Client: The target is the conserved virulence factor B-like winged helix domain-containing protein: MTLQQKILSHFATYDNFNPDDVVEVFGVSKTHAKSTLSRLKKKGKIEMESWGIWRVVEPQLHLTVVERKKEILEEQFELLARLNEQSDDPREIEDRIKLMIRLANQF

The starting binder is a nanobody, numbered sequentially along its chain: QLQLVESGGGLVQAGGSMRLSCAASRNIVAYNMGWHRQAPGKQRELVAKIENGIISYADSVKGRFTISRDNTKNTVYLQMNSLKVEDTAVYYCAALGADDVESYWGQGTQVTVSS

Folding the sequences together gives this model.
Amino acid sequence: MTLQQKILSHFATYDNFNPDDVVEVFGVSKTHAKSTLSRLKKKGKIEMESWGIWRVVEPQLHLTVVERKKEILEEQFELLARLNEQSDDPREIEDRIKLMIRLANQF
Amino acid sequence: QLQLVESGGGLVQAGGSMRLSCAASRNIVAYNMGWHRQAPGKQRELVAKIENGIISYADSVKGRFTISRDNTKNTVYLQMNSLKVEDTAVYYCAALGADDVESYWGQGTQVTVSS
């Protein structure tokens, strides 16, 4: 798991956290924690609850069935692309490209 | 790395006064500065801050507490007057950078207000 995934998973069950909690819990440098938290903030995955105190934004609570379905289809599209990068079989590649086109039509 | 060390805490009778100091290891002009407190079994709460030159206070301390900073001494102060038992907590100094995920916290100083 990436540090981003560890932060989101660990602190999702807490009301809030401060950036030094990341350093303490995961044993990473302050610089690594800061850069990771800055990326999560830019993605809207964490937000400041009060001055200097942060919380994880809970995306699953706000997703509709339609939005969740779209996320799953996008993940499958990306999986098919990765599998084609690892394949040397032209038939497998062609079959997956056809599936990827059908998935893309659902976006 | 910016280090913050709080001092001035201790035991005081209700109605009394106390001044906390927060000494920084380097220049603090570029930082927004503030004080939080955490009472036993409670969440840490903002007490006072100086953010972009604007001072603000929690409602529970307005009129009793005064935050100030002396950039030439790299020090932030919290003057606490008319202290109440409810003010008993560990008090933390904090500094936030321009990117507000950049934060530095002191280890805290205990303030105990007895009746």
């Amino acid at each position: 798991m990436t540090l981003q995934q560890k932060i989101l998973s660990h602190f999702a069950t807490y009301d809030n956290f401060n950036p030094d909690d990341v350093v303490e819990v995961f044993g990473v440098s302050k610089t690594h924690a800061k850069s990771t938290l800055s990326r999560l903030k830019k993605k809207g995955k964490i937000e400041m609850e009060s001055w200097g105190i942060w919380r994880v934004v809970e995306p699953q609570l706000h997703l509709t069935v339609v939005e969740r379905k779209k996320e799953i289809l996008e993940e499958q599209f990306e999986l098919l692309a990765r599998l084609n990068e690892q394949s040397d079989d032209p038939r497998e590649i062609e079959d997956r490209i056809k599936l990827m086109i059908r998935l893309a039509n659902q976006f | 790395q910016l280090q913050l060390v709080e001092s001035g805490g201790g035991l005081v009778q209700a109605g009394g006064s106390m001044r906390l100091s927060c000494a920084a290891s380097r220049n603090i002009v570029a930082y927004n500065m503030g004080w939080h407190r955490q009472a036993p079994g409670k969440q840490r709460e903002l007490v006072a801050k100086i953010e972009n030159g604007i001072i603000s206070y929690a409602d529970s301390v307005k009129g009793r507490f005064t935050i100030s900073r002396d950039n030439t001494k790299n020090t932030v102060y919290l003057q606490m007057n008319s202290l109440k038992v409810e003010d008993t907590a560990v008090y933390y100094c904090a500094a936030l950078g321009a990117d507000d995920v950049e934060s530095y916290w002191g280890q805290g100083t205990q303030v105990t207000v007895s009746s």

Consultant: All structures here are computer models, and the effects on binding are predicted from them rather than measured.

Client: The first candidate puts N32M and G97S into the binder. How does it fare?

Consultant: The pair is expected to hurt. Binder N32, in CDR1, only grazes target W51, and G97, in CDR3, has no steady partner. The candidate cannot be placed reliably on the target, so its contacts offer no explanation. The starting design remains the incumbent, the best so far.

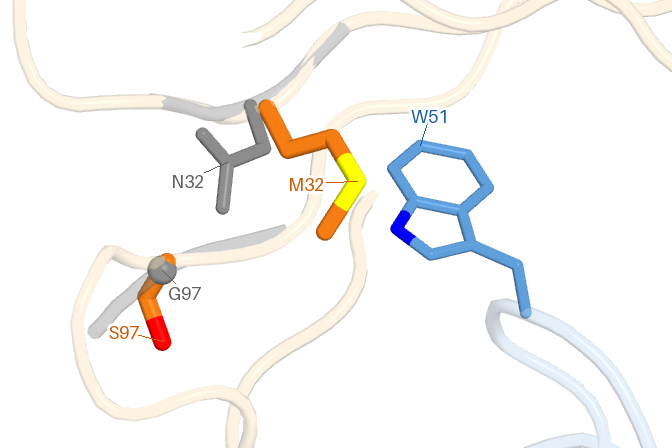
N32M and G97S near target W51, overlaid on the earlier pose, with old side chains gray, new ones orange and the target blue. Throughout, dashed lines are the polar contacts of just the one model drawn; the text goes by what most predictions agree on, which may be fewer bonds.

Client: What about L96F in the binder's CDR3?

Consultant: That is expected to hurt as well. The leucine rests against target W51 and G52, whereas phenylalanine leaves the binding position uncertain. Both are hydrophobic, but a broad, rigid ring may fit this spot less well. L96 stays.

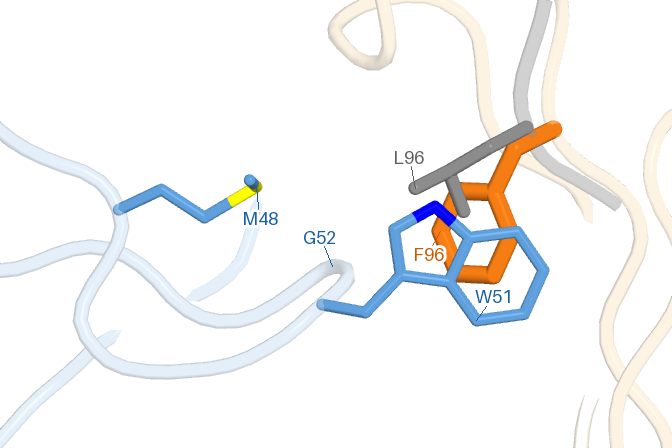
L96F with target M48, W51 and G52.

Client: And G34I together with D100Y?

Consultant: They are expected to hurt badly. Binder G34, in CDR1, lies just within reach of target W51, while D100, in CDR3, forms a salt bridge with target K41 and meets M48 and W54. No trustworthy arrangement emerges for the candidate. Crowding by isoleucine and loss of the charge pair are both plausible causes.

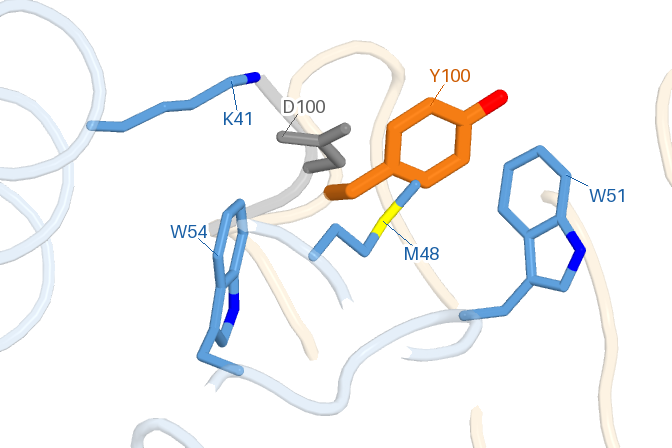
D100Y with target K41, M48, W51 and W54.

Client: What if N32M is paired with S103P?

Consultant: This combination is expected to help greatly, and it becomes the incumbent. Binder S103, in CDR3, only skims target P19, D20 and K30. The proline instead sits against target W51, as does the new methionine, so both add nonpolar surface around the tryptophan ring.

The binder also shifts. Its L96 reaches target M48, and its A98 and D99 gain backbone hydrogen bonds with target K41 and S38, respectively. It gives up hydrogen bonds from H36 and E51 to target W51, and from Q43 to target D15. Better enclosure of the ring and a reseated CDR3 may outweigh those losses, though neither mutation can be credited alone.

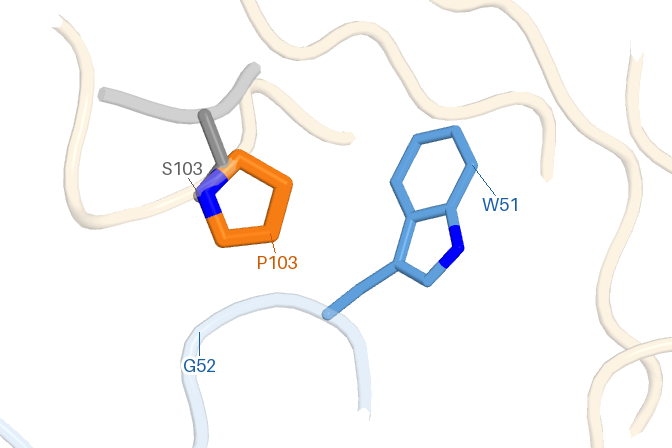
S103P with target W51 and G52, the old binder overlaid on the new pose.

Client: With both carried forward, what does L96D do?

Consultant: It is expected to hurt. Leucine contacts target M48 and W51, while aspartate keeps only W51. Binder M32 picks up target M48, and binder G97 and D100 gain backbone hydrogen bonds with target K41, but these apparently cannot pay for putting a charge in nonpolar surroundings.

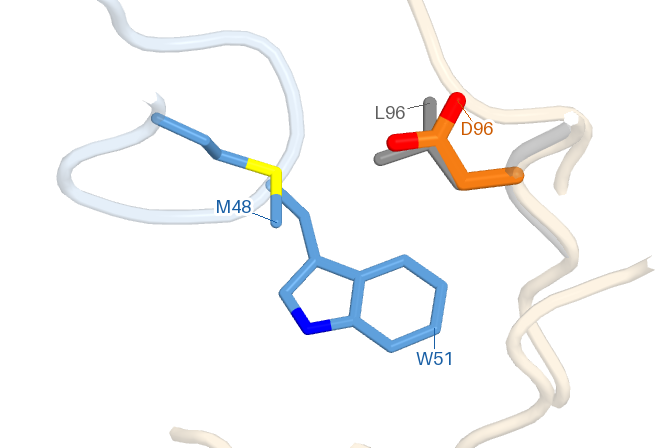
L96D with target M48 and W51, the old binder overlaid on the new pose.

Client: How about V101W with E102D, both in CDR3?

Consultant: Expect these to hurt a great deal. Binder V101 nestles among target K34, L37, S38 and W54 and makes a backbone hydrogen bond with W54. Tryptophan reaches target P19 and I46 but loses that bond and the S38 contact. Binder E102 touches target P19 and pairs with K30, despite the like charge of D20 nearby; the shorter aspartate merely brushes target G52. Binder D99 also loses its bond to target S38 and its salt bridge with K42, suggesting a wider disturbance of the loop.

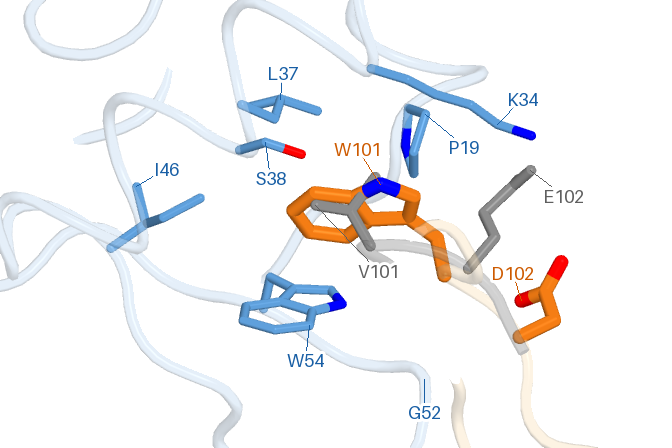
V101W and E102D with target P19, K34, L37, S38, I46, G52 and W54.

Client: What is the prediction for V29I in CDR1?

Consultant: It is expected to be about neutral. Neither valine nor isoleucine makes lasting contact with the target, so the extra carbon presumably has nothing to engage. The incumbent keeps V29.

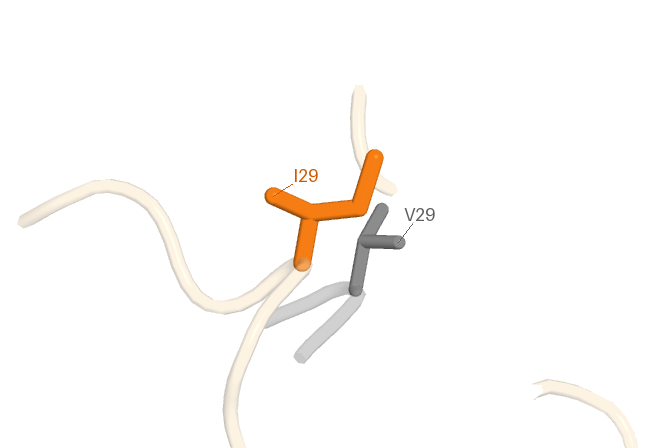
V29I, with no target residue close enough to draw.

Client: And D100K combined with E102M?

Consultant: That candidate is expected to hurt severely. Binder position 100 stays at the fringe of target K41 and W54, now also skimming M48, but carries the same charge as K41. Methionine at 102 retains target P19 but cannot form the salt bridge with K30. Binder P103 gains target G52, yet A98 and D99 lose their links to target K41, S38 and K42. Removing two acids probably suits this lysine-rich surface poorly.

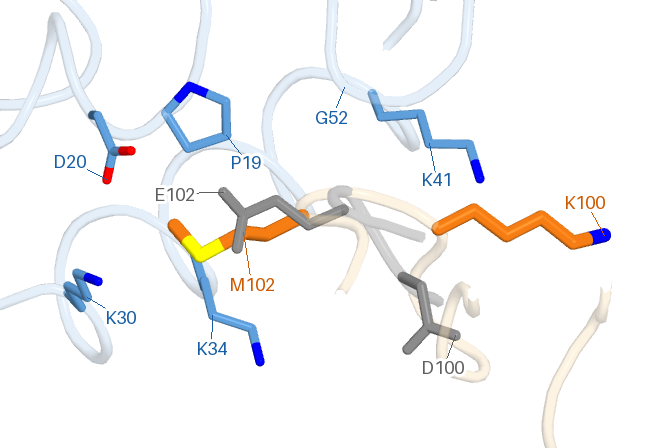
D100K and E102M with target P19, D20, K30, K34, K41 and G52.

Client: What happens with D100V alone?

Consultant: The mutation is expected to hurt, although the contacts hardly show why. Aspartate makes only glancing contact with target K41 and W54, and valine does much the same while also grazing S38. The negative charge may be useful near the target's lysines even without a direct salt bridge.

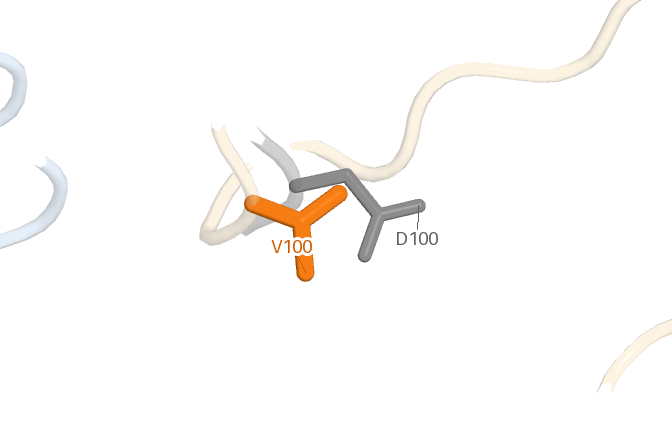
D100V, with no target residue near enough to be shown.

Client: How do G97Q and V101S do together?

Consultant: They are expected to hurt substantially. Binder G97 lightly touches target K41, and glutamine finds no regular partner. Serine at 101 keeps target K34, L37 and W54, including the backbone bond, but loses S38. Binder E102 gains a salt bridge with target K34, without rescuing the candidate. A small polar side chain may fill the valine's site poorly, or the loop may need glycine's flexibility; the pair cannot separate these ideas.

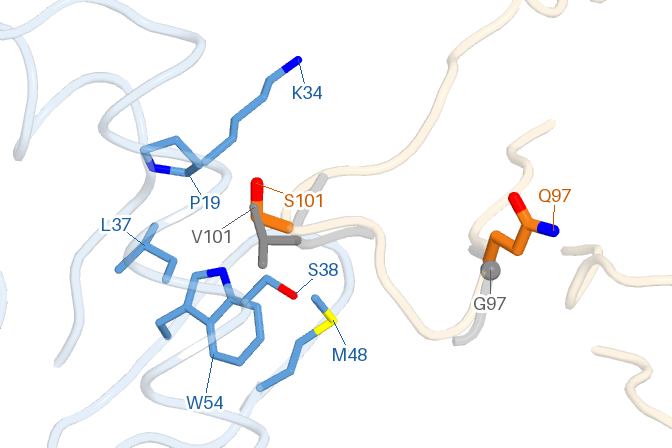
G97Q and V101S with target P19, K34, L37, S38, M48 and W54.

Client: What about A94Y, at the base of CDR3?

Consultant: It is expected to hurt sharply. The alanine's methyl group lies against target W51, and with tyrosine the models settle on no dependable complex. The likely reason is that the large ring takes up space the target's tryptophan needs.

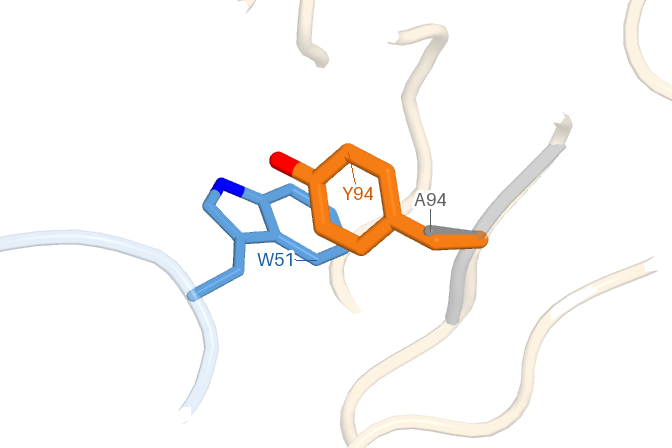
A94Y beside target W51, overlaid on the earlier pose.

Client: And E102D with P103N?

Consultant: This pair, too, is expected to hurt badly. In the incumbent, E102 bridges to target K30 and P103 leans on target W51. The candidate's placement is too uncertain to read new contacts. A shorter acid might fall short of the lysine, and asparagine lacks proline's rigid, nonpolar ring.

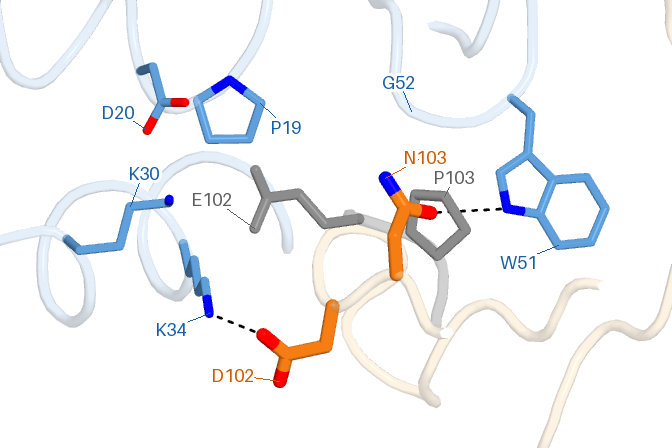
E102D and P103N with target P19, D20, K30, K34, W51 and G52.

Client: What does A98K in CDR3 do?

Consultant: Little change is expected, so the incumbent stands. Either residue hydrogen-bonds with target K41 through the backbone, which may explain why such a different side chain is tolerated. Binder D99 does lose its links to target S38 and K42, and the contacts leave unclear why that carries no evident cost.

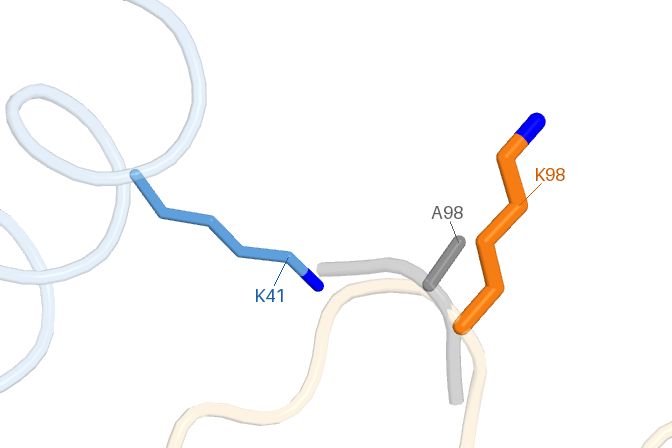
A98K with target K41.

Client: How about K49L together with P103T?

Consultant: These are expected to hurt greatly. Binder K49, in CDR2, and P103 both press against target W51, and replacing them yields no credible binding arrangement. Lysine's long hydrocarbon stem can lie along an aromatic ring in a way that branched leucine may not match, but losing the proline could equally be responsible.

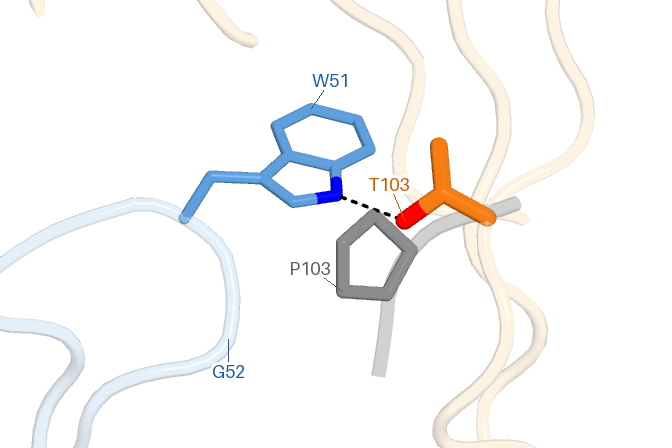
P103T with target W51 and G52.

Client: And M32L with K49I?

Consultant: The candidate is expected to hurt. Both binder positions contact target W51 before and after, so no lost partner explains it. Perhaps flexible, unbranched chains mold to the ring better than branched ones. M32 and K49 stay.

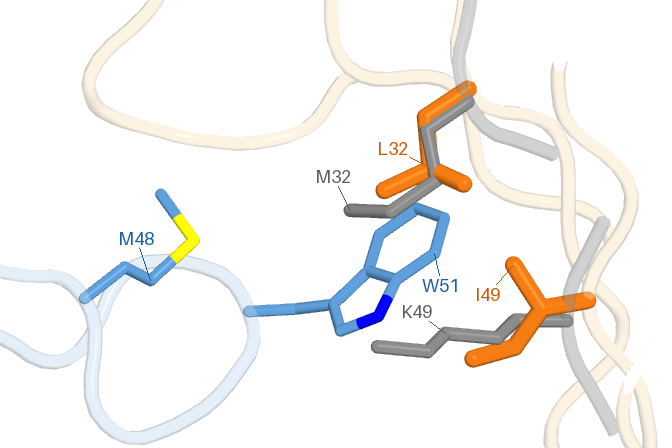
M32L and K49I with target M48 and W51.

Client: What is expected of G34M plus D99T?

Consultant: They are expected to hurt severely. Binder G34 sits at the edge of target W51, and D99 has a backbone hydrogen bond with target S38 and a salt bridge with K42. The candidate cannot be positioned with confidence. Threonine removes the charge, and methionine may crowd the tryptophan as suspected for G34I, although neither glycine mutation appears on its own.

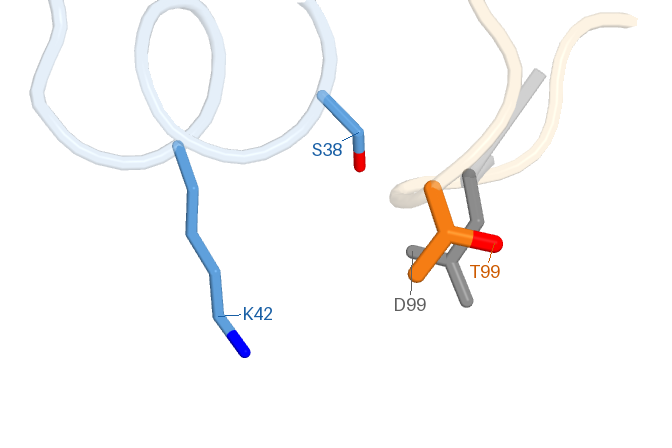
D99T with target S38 and K42.

Client: What about A98P?

Consultant: It is expected to help, and this candidate becomes the incumbent. Proline preserves the backbone hydrogen bond with target K41, and binder D100 gains one with the same lysine. Since alanine and lysine perform alike at 98, the benefit plausibly comes from proline restricting the backbone to a shape that suits the target.

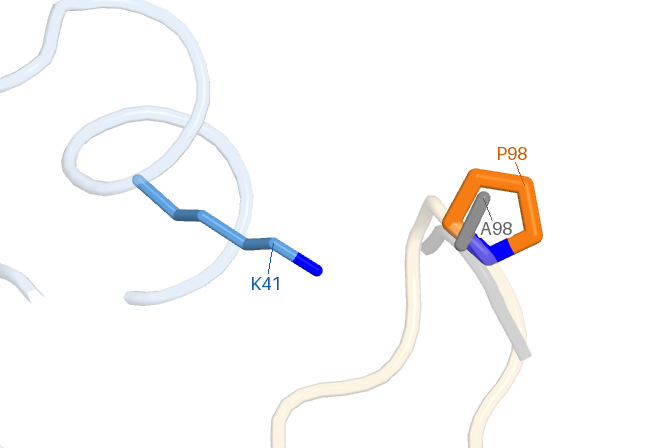
A98P with target K41.

Client: On that background, how does A94I fare?

Consultant: It is expected to hurt. Isoleucine still meets target W51, and binder M32 gains target M48, so the contacts alone do not account for it. Taken with A94Y, it suggests that there is little room beside the tryptophan. A94 stays.

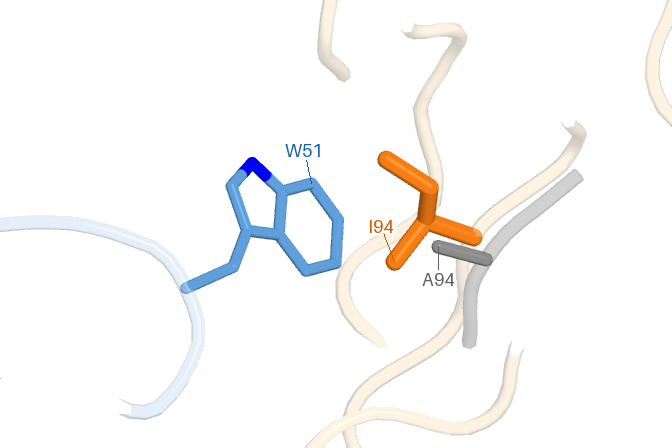
A94I with target W51.

Client: Which design comes out best overall?

Consultant: The one carrying N32M, S103P and A98P. Its interface is modelled with confidence, and it is predicted to bind far better than the start: QLQLVESGGGLVQAGGSMRLSCAASRNIVAYMMGWHRQAPGKQRELVAKIENGIISYADSVKGRFTISRDNTKNTVYLQMNSLKVEDTAVYYCAALGPDDVEPYWGQGTQVTVSS

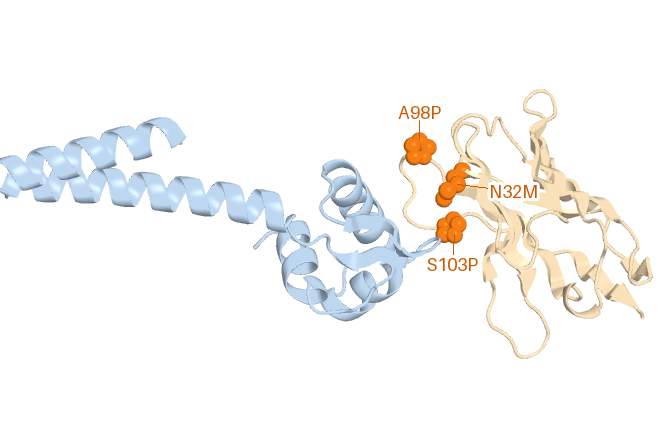
The final complex, with the target pale blue, the binder pale orange and the side chains changed by N32M, S103P and A98P as orange spheres.

Client: So what does this target want from a binder?

Consultant: The predictions favor a close-fitting enclosure for target W51, made by binder M32, K49, A94, L96, P103 and framework H36. Shape seems to matter as much as hydrophobicity: position 94 does best small, and 96 prefers leucine to either an aromatic ring or an acid. Flexible chains at 32 and 49, glycine at 34 and proline at 103 are also favored, though that evidence comes from paired mutations.

Along CDR3, the models favor a constrained, acidic loop with a compact hydrophobic anchor. Binder P98, D99 and D100 make backbone hydrogen bonds with target S38 and K41, binder D99 and E102 pair with target K42 and K30, and binder V101 fits between the target's helix and W54.

The changes to avoid, by these predictions, are extra bulk at binder 94 and probably 34, an acid at 96, and loss of the acid at 100. Paired mutations also argue against removing the loop's other acids, shortening E102, or exchanging V101 for something much larger or more polar.